Mutating an antibody Fv against a Desulfurella cofactor biosynthesis protein

The target was the dinitrogenase iron-molybdenum cofactor biosynthesis domain-containing protein from Desulfurella: MKIAIPVKDNSLEIFPRTGQAPYFAIFNDSKFSHLVKNTIEEHDEENASIDHVEFHRKQVEALGDIDAVLVLKIGKHIKQALEEKNIQIIEFPNSDYKNAKELIENYNNKK

The starting Fv, with heavy chain (HC) and light chain (LC) each numbered sequentially, was: VH: EVQLQQSGAELVKPGASVKLSCTASGFKFLFYQMHWVKQRPEKGLEWIGRILIIINLPKYDPKFQDKATITADTSSNTAYLQLSSLTSEDTAVYYCAGSNSVSLKYWGQGTTLTVSS VL: DIQMTQSPASLSASVGETVTITCRASGNIGDNVAWYQQKQGKSPQLLVYNADKLADGVPSRFSGSGSGTQYSLKINSLQPEDFGSYYCQHTLDYPYTFGGGTKLEIK

Modelled complex:
């Protein structure tokens, strides 16, 4: 089971806006594997002259073969790009966990 | 096509424990958040807690932290609510509800728990 | 923890009328609000999520609105099947508390 979590940097601090995250942390079978650097648009989603879905398709392609993303918030264009690849999207607010590794690896109820 | 089927009514004595079940139909159980909601007679809805099934991560309202234990079994597509040290205040209908987000799209039919001496 | 104060606690209205139910959050919750309908003897059903998005299959006579700390569920042209209880819930962060509920009686 490969899970991606949007993170700020190599600290693995969870990043709240998925499409704007500088990195994605990849976890394989509940263990941290590596970071994927995200190509962040220097323009915002308001710019109607940009194909925002196609931009996010490239972001999703860079994630490789993942099963799910765990996110705090997700915008419609990256959500569409993930869904096109049959990647599951789990939206969960989480005030207790700031760190993706603490969320995934250190929780002792894992099976 | 998603259905949540809950276990049958329970009659138990004060001080006992009970384990209520909620079985999902379908192949997406792993990606659900399963919530549990309490409704006492003539009372509103109370959120007990939820489990993020994919990482086996429960969270609770502090009021229920010492009362409730939420678990899930991915091999049987079943979530559980265990209630301990039962009192008359635990007499209620208990719902499971779930989706891949925090809005509760799918609801079970409810399980009536009666705690009586 | 965010508390949801729902009003009114009960409401009587005739078929064809328009009613509004309100919830006030104890802090800013943005669009993180859901509304549920519970008919007598039945499980709750999701009506509205993200403050103003209708769930699949919900009639367009239902609408949600609000932001910040104040939210409303509006039911236009009440039908006999609309009687029951209505609950708001915030979805900002756990605990995801419900409002106290509104019992809607149709006359």

All structures and binding effects were computed, not measured, and may be mistaken.

The first variant changed HC Phe31 to His in CDR-H1, and its predicted binding fell far short of the starting design's. The phenyl ring had rested against target Met1, Ala68, Gln88 and Ile90. With histidine, the binder could not be placed reliably, suggesting that a smaller, more polar ring suited this largely hydrophobic patch poorly.

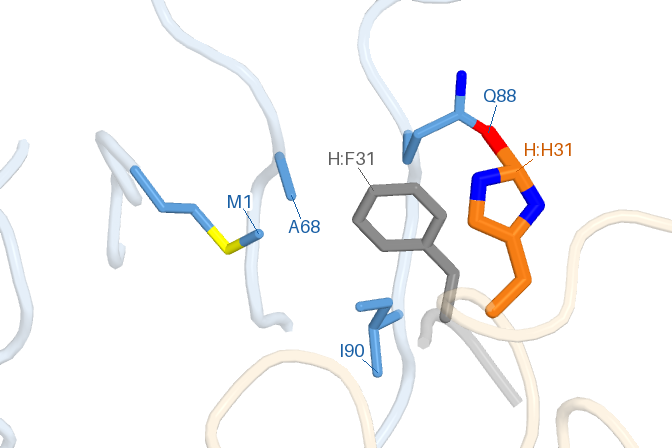
HC Phe31 to His, with the old side chain gray, the new one orange, and target Met1, Ala68, Gln88 and Ile90 blue. Each close-up shows one of several predicted models, with close polar atoms joined by dashes; a bond that most other predictions lack is treated as absent in the text.

For HC Asn56 to Arg in CDR-H2 with LC Tyr94 to Val in CDR-L3, the takeaway was that predicted binding deteriorated sharply. HC Asn56 had only brushed target Tyr107 and Asn109, and arginine just grazed the former. LC Tyr94 had packed against target Asp96 and hydrogen bonded to it, whereas valine, short and without a hydroxyl, held no lasting contact. That loss was a plausible cause, though neither mutation was tested alone.

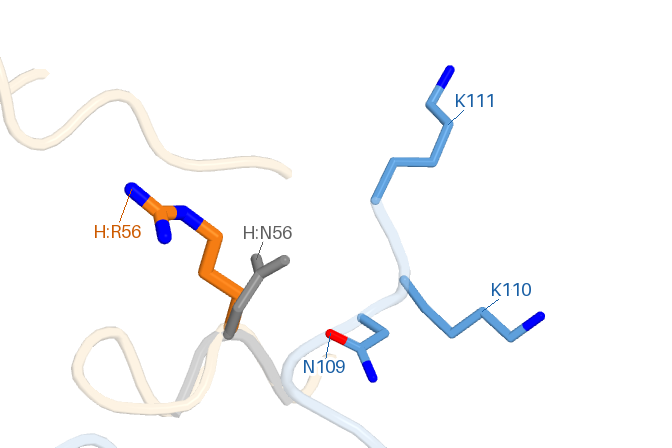
HC Asn56 to Arg beside target Asn109, Lys110 and Lys111.

With HC Leu57 to Ile in CDR-H2, the design ranked far below the running best in predicted binding. Leucine had lain against target Tyr97 and Tyr107. Isoleucine hardly reached either, and HC Val102 lost its contact with target Pro93. Since the two side chains are similarly hydrophobic, branching nearer the backbone probably spoiled the fit.

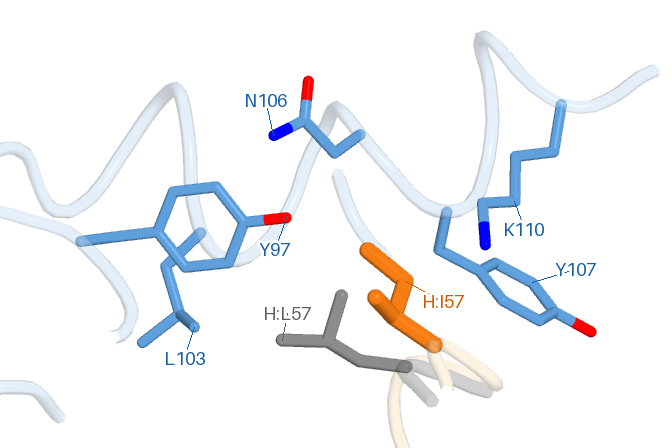
HC Leu57 to Ile among target Tyr97, Leu103 and Tyr107.

The HC Asn100 to Tyr variant, in CDR-H3, was predicted to underperform the running best by a wide margin. Asparagine had hydrogen bonded to the backbone of target Ile89, while its own backbone paired with that of target Glu91. Tyrosine made neither bond and leaned on target Gln88. HC Ser101 gained packing against target Glu91, and LC Asp93 lost a hydrogen bond to target Ser95. The new packing apparently could not replace polar pairing with the target strand.

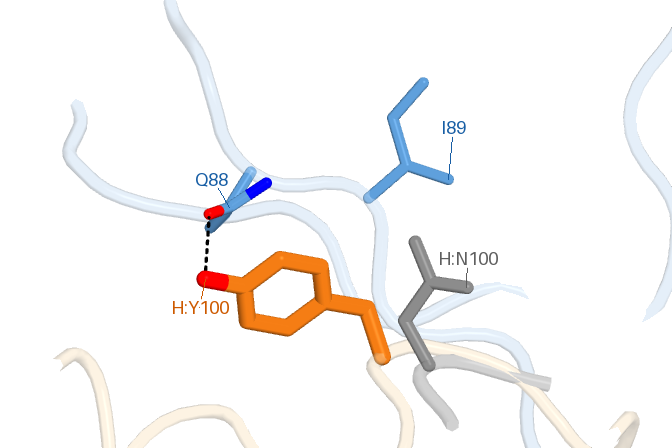
HC Asn100 to Tyr beside target Gln88 and Ile89.

The takeaway for HC Phe31 to Ala was a steep drop in predicted binding. A methyl group replaced the ring that had covered target Met1, Ala68, Gln88 and Ile90, and no dependable binding arrangement emerged. The patch seemed to need bulk as well as nonpolar character.

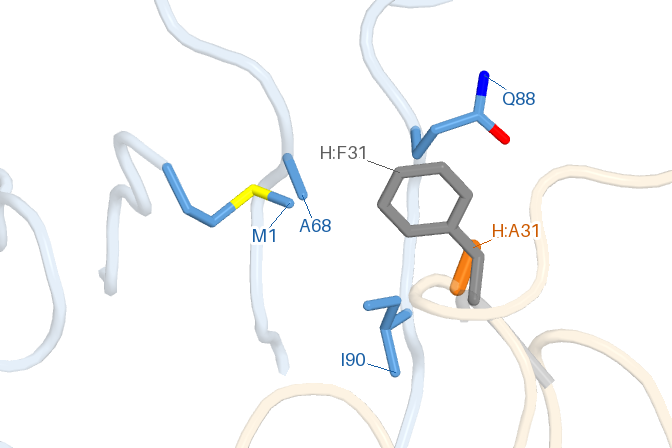
HC Phe31 to Ala with target Met1, Ala68, Gln88 and Ile90.

With HC Ser101 to Thr in CDR-H3, the binder was expected to rank below the running best. Serine had skimmed target Glu91, and threonine, with its extra methyl, packed against it. The closer contact did not explain the decline.

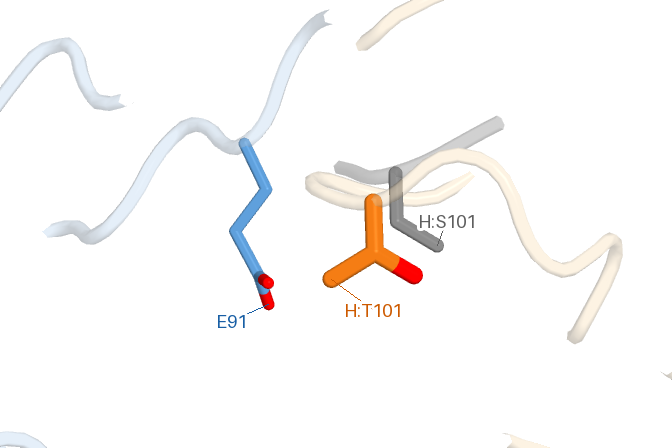
HC Ser101 to Thr beside target Glu91.

The HC Asn56 to Ile variant underperformed the running best in modelled binding. Asparagine had lightly touched target Tyr107 and Asn109, and isoleucine kept only the faint contact with the tyrosine. A hydrophobic side chain may have been unwelcome at an edge offering so little burial.

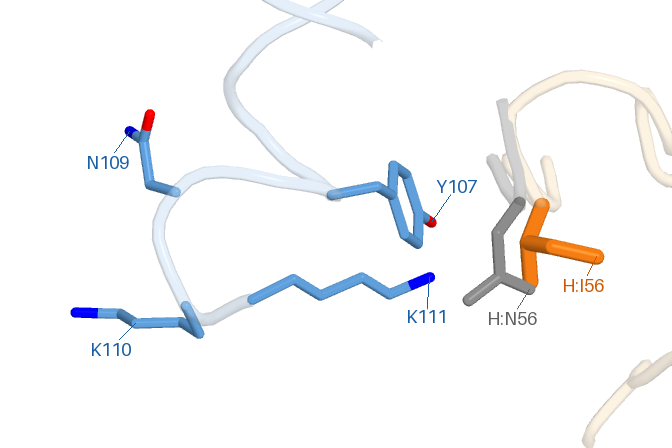
HC Asn56 to Ile near target Tyr107, Asn109, Lys110 and Lys111.

For HC Leu104 to Phe in CDR-H3, the takeaway was that predicted binding improved. Neither residue held a steady contact with the target. Elsewhere, HC Asn100 lost its hydrogen bond to the target Ile89 backbone, HC Val102 came off target Pro93, and LC Asp93 lost a bond to target Ser95. The contacts therefore did not explain the gain, although the larger ring may have altered how the loop was supported. This variant became the running best.

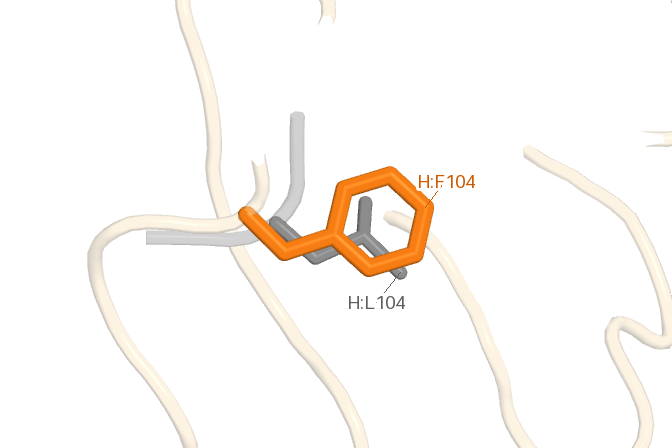
HC Leu104 to Phe, with no target residue near enough to draw.

With HC Leu30 to Val in CDR-H1 and HC Leu52 to Tyr in CDR-H2, predicted binding ranked far below the new running best. Valine packed against target Met1, which leucine had only grazed. Tyrosine kept HC Leu52's contact with target Phe92 but not with target Leu70. HC Phe31 gained target Asp67 and HC Val102 gained target Phe92 and Pro93, while HC Leu57 lost target Tyr97. A bulky, hydroxyl-bearing ring may have fitted the hydrophobic surface badly, but the two mutations' effects could not be separated.

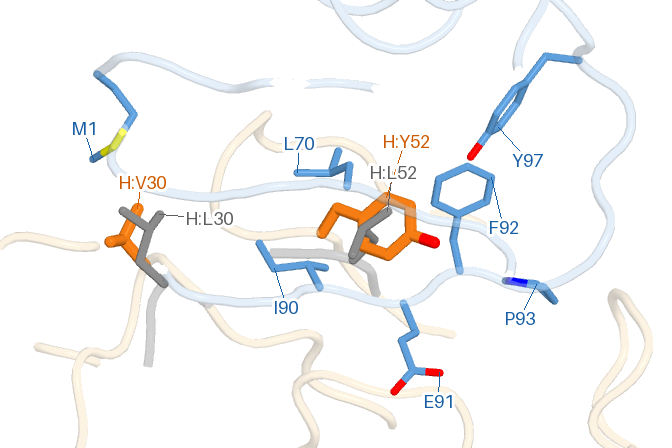
HC Leu30 to Val and HC Leu52 to Tyr with target Met1, Leu70, Phe92 and Tyr97.

The variant combining HC Leu57 to Tyr and HC Ser101 to Ile paralleled the running best in predicted binding and was not kept. In the running best, HC Leu57 lay against target Tyr97 and Lys110. Tyrosine instead hydrogen bonded to the backbone and side chain of target Asp96 and packed against target Asp96, Leu103 and Tyr107. Isoleucine gave up serine's light touch on target Glu91. HC Pro58 gained target Tyr107, and HC Leu52 lost target Leu70. Gains and losses may have cancelled.

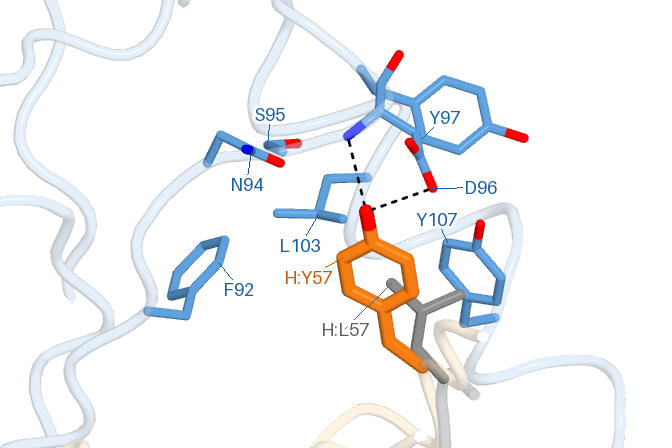
HC Leu57 to Tyr among target Asp96, Tyr97, Leu103 and Tyr107.

The takeaway for HC Phe31 to His with HC Gln33 to Lys, both in CDR-H1, was that computed binding deteriorated greatly. Phenylalanine had covered the patch around target Ile90, and glutamine had hydrogen bonded to the target Glu91 backbone. The variant had no trustworthy placement. Histidine alone had done the same to the starting design, so lysine's share remained unknown.

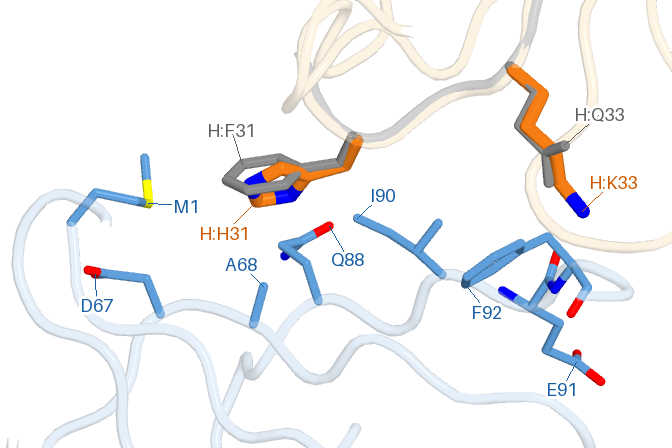
HC Phe31 to His and HC Gln33 to Lys, overlaid on the earlier design's pose, with target Met1, Ala68, Ile90 and Glu91.

With LC Leu92 to Tyr in CDR-L3, the binder was predicted to rank alongside the running best, which stayed unchanged. Both side chains only brushed target Pro93, so the larger ring seemed to find nothing more to engage.

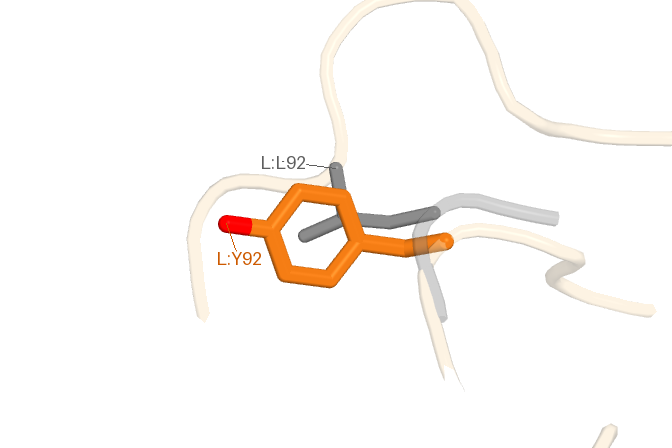
LC Leu92 to Tyr, with no target residue near enough to draw.

The variant pairing HC Leu57 to Glu with HC Asn100 to Asp heavily underperformed the running best in predicted binding. Glutamate traded packing against target Tyr97 and Lys110 for a hydrogen bond to target Ser95. Aspartate lost the backbone pairing with target Glu91 and merely skimmed target Ile89 and Ile90. Adding negative charges near target Glu91 and Asp96 may have compounded these losses, though either mutation could have dominated.

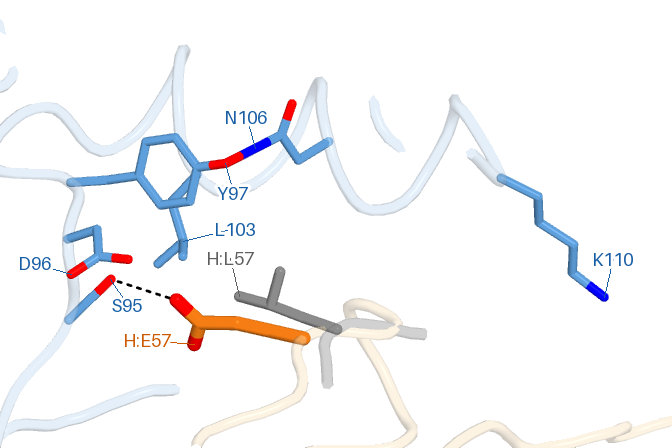
HC Leu57 to Glu near target Ser95, Asp96, Tyr97 and Lys110.

For HC Tyr32 to His in CDR-H1 with HC Asn56 to Asp, the takeaway was improved predicted binding. HC position 32 had no persistent target contact before or after. HC Asn56 had packed against target Tyr107 in the running best, whereas aspartate lightly touched target Asn106 and Asn109. Attraction to nearby target Lys110 and Lys111 was possible, and fitted the poorer results with arginine and isoleucine, but no salt bridge appeared and neither mutation was isolated. Both were carried forward with HC Phe104.

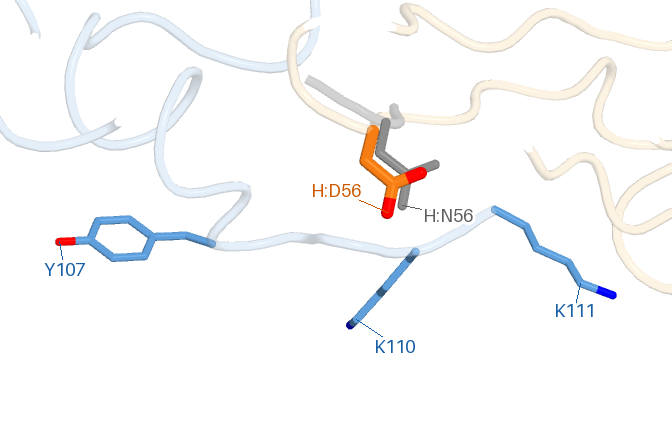
HC Asn56 to Asp near target Tyr107, Lys110 and Lys111.

With HC Gln33 to His and, in CDR-H2, HC Pro58 to Ile, modelled binding ranked alongside the running best, and neither was kept. Histidine preserved the hydrogen bond to the target Glu91 backbone and added packing against target Ile90 and Phe92. Proline had grazed target Asn109 and Lys110, while isoleucine's backbone hydrogen bonded to that asparagine. HC Ile54, Ser101 and Val102 gained interactions with target Met1, Glu91 and Pro93, respectively, but HC Leu52 lost target Phe92. The extra contacts brought no evident advantage.

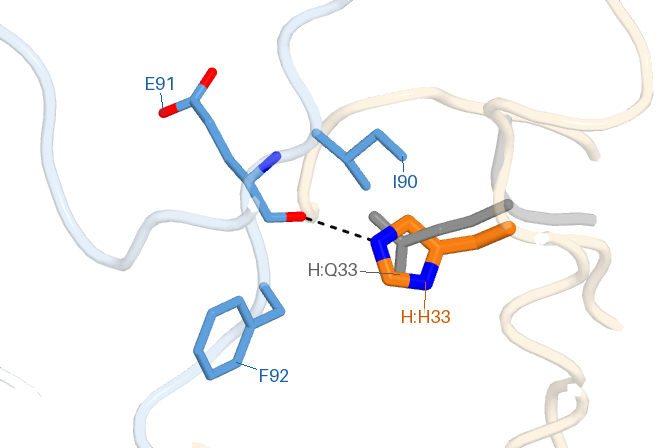
HC Gln33 to His beside target Ile90, Glu91 and Phe92.

The HC Ile55 to Met variant, in CDR-H2, was predicted to underperform the running best. Isoleucine had sat against target Leu103, with its backbone hydrogen bonded to target Asn106. Methionine reached across target Leu70, Leu103, Ile104 and Tyr107 but lacked that bond, and HC Leu52 lost target Phe92. Those losses, and the cost of ordering a flexible side chain, may have outweighed the wider reach.

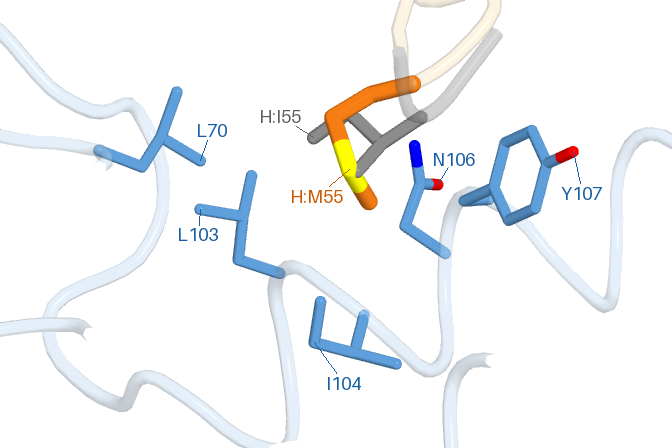
HC Ile55 to Met among target Leu70, Leu103, Ile104, Asn106 and Tyr107.

The takeaway for HC Phe31 to Val was much weaker predicted binding. Valine maintained none of the ring's contacts with target Met1, Ala68, Gln88 and Ile90. HC Leu52 also came away from target Leu70 and Phe92, and HC Ser101 from target Glu91. Together with histidine and alanine, this suggested that a large nonpolar ring here helped seat the other HC loops.

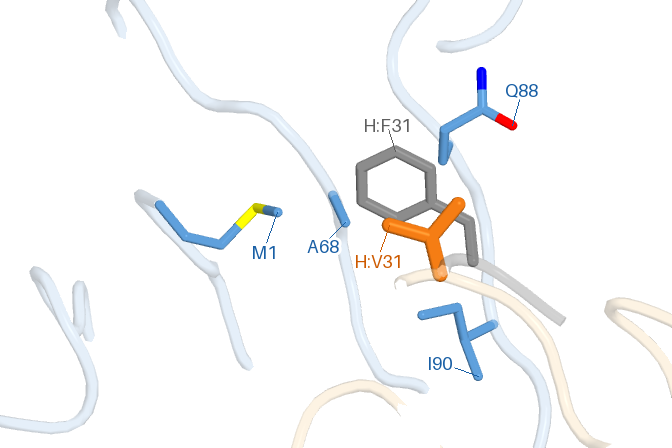
HC Phe31 to Val with target Met1, Ala68, Gln88 and Ile90.

With LC Tyr94 to Thr, the binder was expected to rank level with the running best, and tyrosine was retained. It had packed against target Pro93 and hydrogen bonded to its backbone, whereas threonine only brushed target Pro93, Asn94 and Asp96. HC Ser101 lost target Glu91, but HC Val102 regained target Pro93, and LC Asp93 gained packing with target Asn94 and a bond to the target Ser95 backbone. These shifts may have compensated for the missing ring.

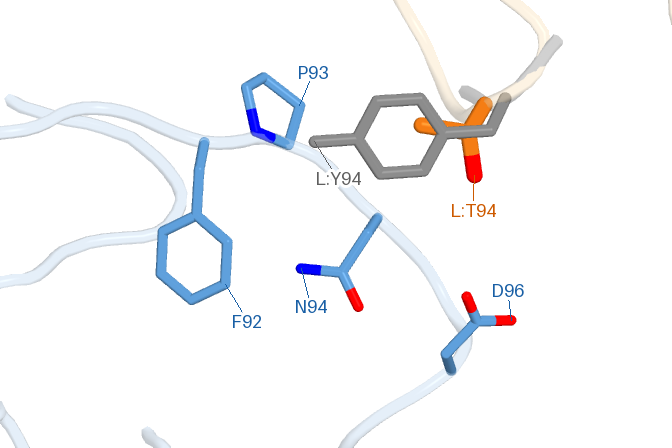
LC Tyr94 to Thr near target Phe92, Pro93, Asn94 and Asp96.

The best design overall carried HC Tyr32 to His, HC Asn56 to Asp and HC Leu104 to Phe. It was predicted to bind better than the start, with a confidently modelled interface.

Its sequence was: VH: EVQLQQSGAELVKPGASVKLSCTASGFKFLFHQMHWVKQRPEKGLEWIGRILIIIDLPKYDPKFQDKATITADTSSNTAYLQLSSLTSEDTAVYYCAGSNSVSFKYWGQGTTLTVSS VL: DIQMTQSPASLSASVGETVTITCRASGNIGDNVAWYQQKQGKSPQLLVYNADKLADGVPSRFSGSGSGTQYSLKINSLQPEDFGSYYCQHTLDYPYTFGGGTKLEIK

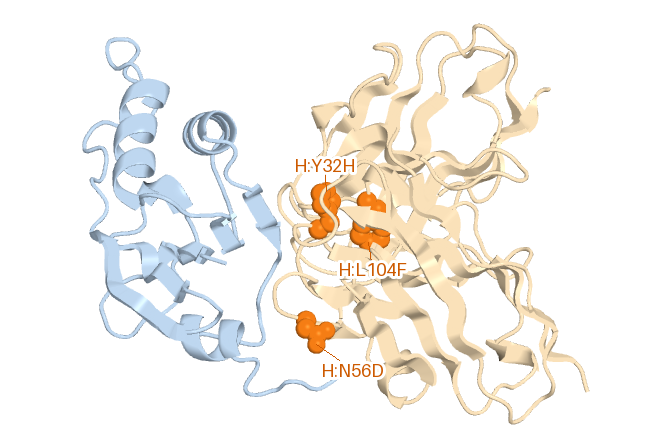
The final complex, with the target pale blue, the binder pale orange and side chains differing from the start as orange spheres.

The predictions favored hydrophobic cover of the target's strands combined with hydrogen bonds to their backbone. The clearest preference was for phenylalanine at HC 31, over target Met1, Ala68, Gln88 and Ile90. Aliphatic HC Leu52, Ile54, Ile55 and Leu57 extended the cover to target Ile3, Leu70, Phe92, Tyr97 and Leu103, while neutral, polar HC Gln33 and Asn100 held the target Glu91 backbone. HC Lys59 formed a salt bridge with target Asp96, HC Tyr60 met target Lys111, and LC Tyr96 lay against target Pro93, although these, like HC Ile54, were never varied.

The favored changes lay outside that core: phenylalanine at HC 104, and histidine at HC 32 together with aspartate at HC 56. Tyrosine at LC 92 and threonine at LC 94 were tolerated, as were histidine at HC 33 and tyrosine at HC 57 within their pairs. The predictions argued against smaller or more polar residues at HC 31, methionine at HC 55, isoleucine at HC 56 or 57, tyrosine at HC 100, threonine at HC 101, and acids at HC 57 and 100 together. They generally favored preserving the core's fit over simply adding contacts.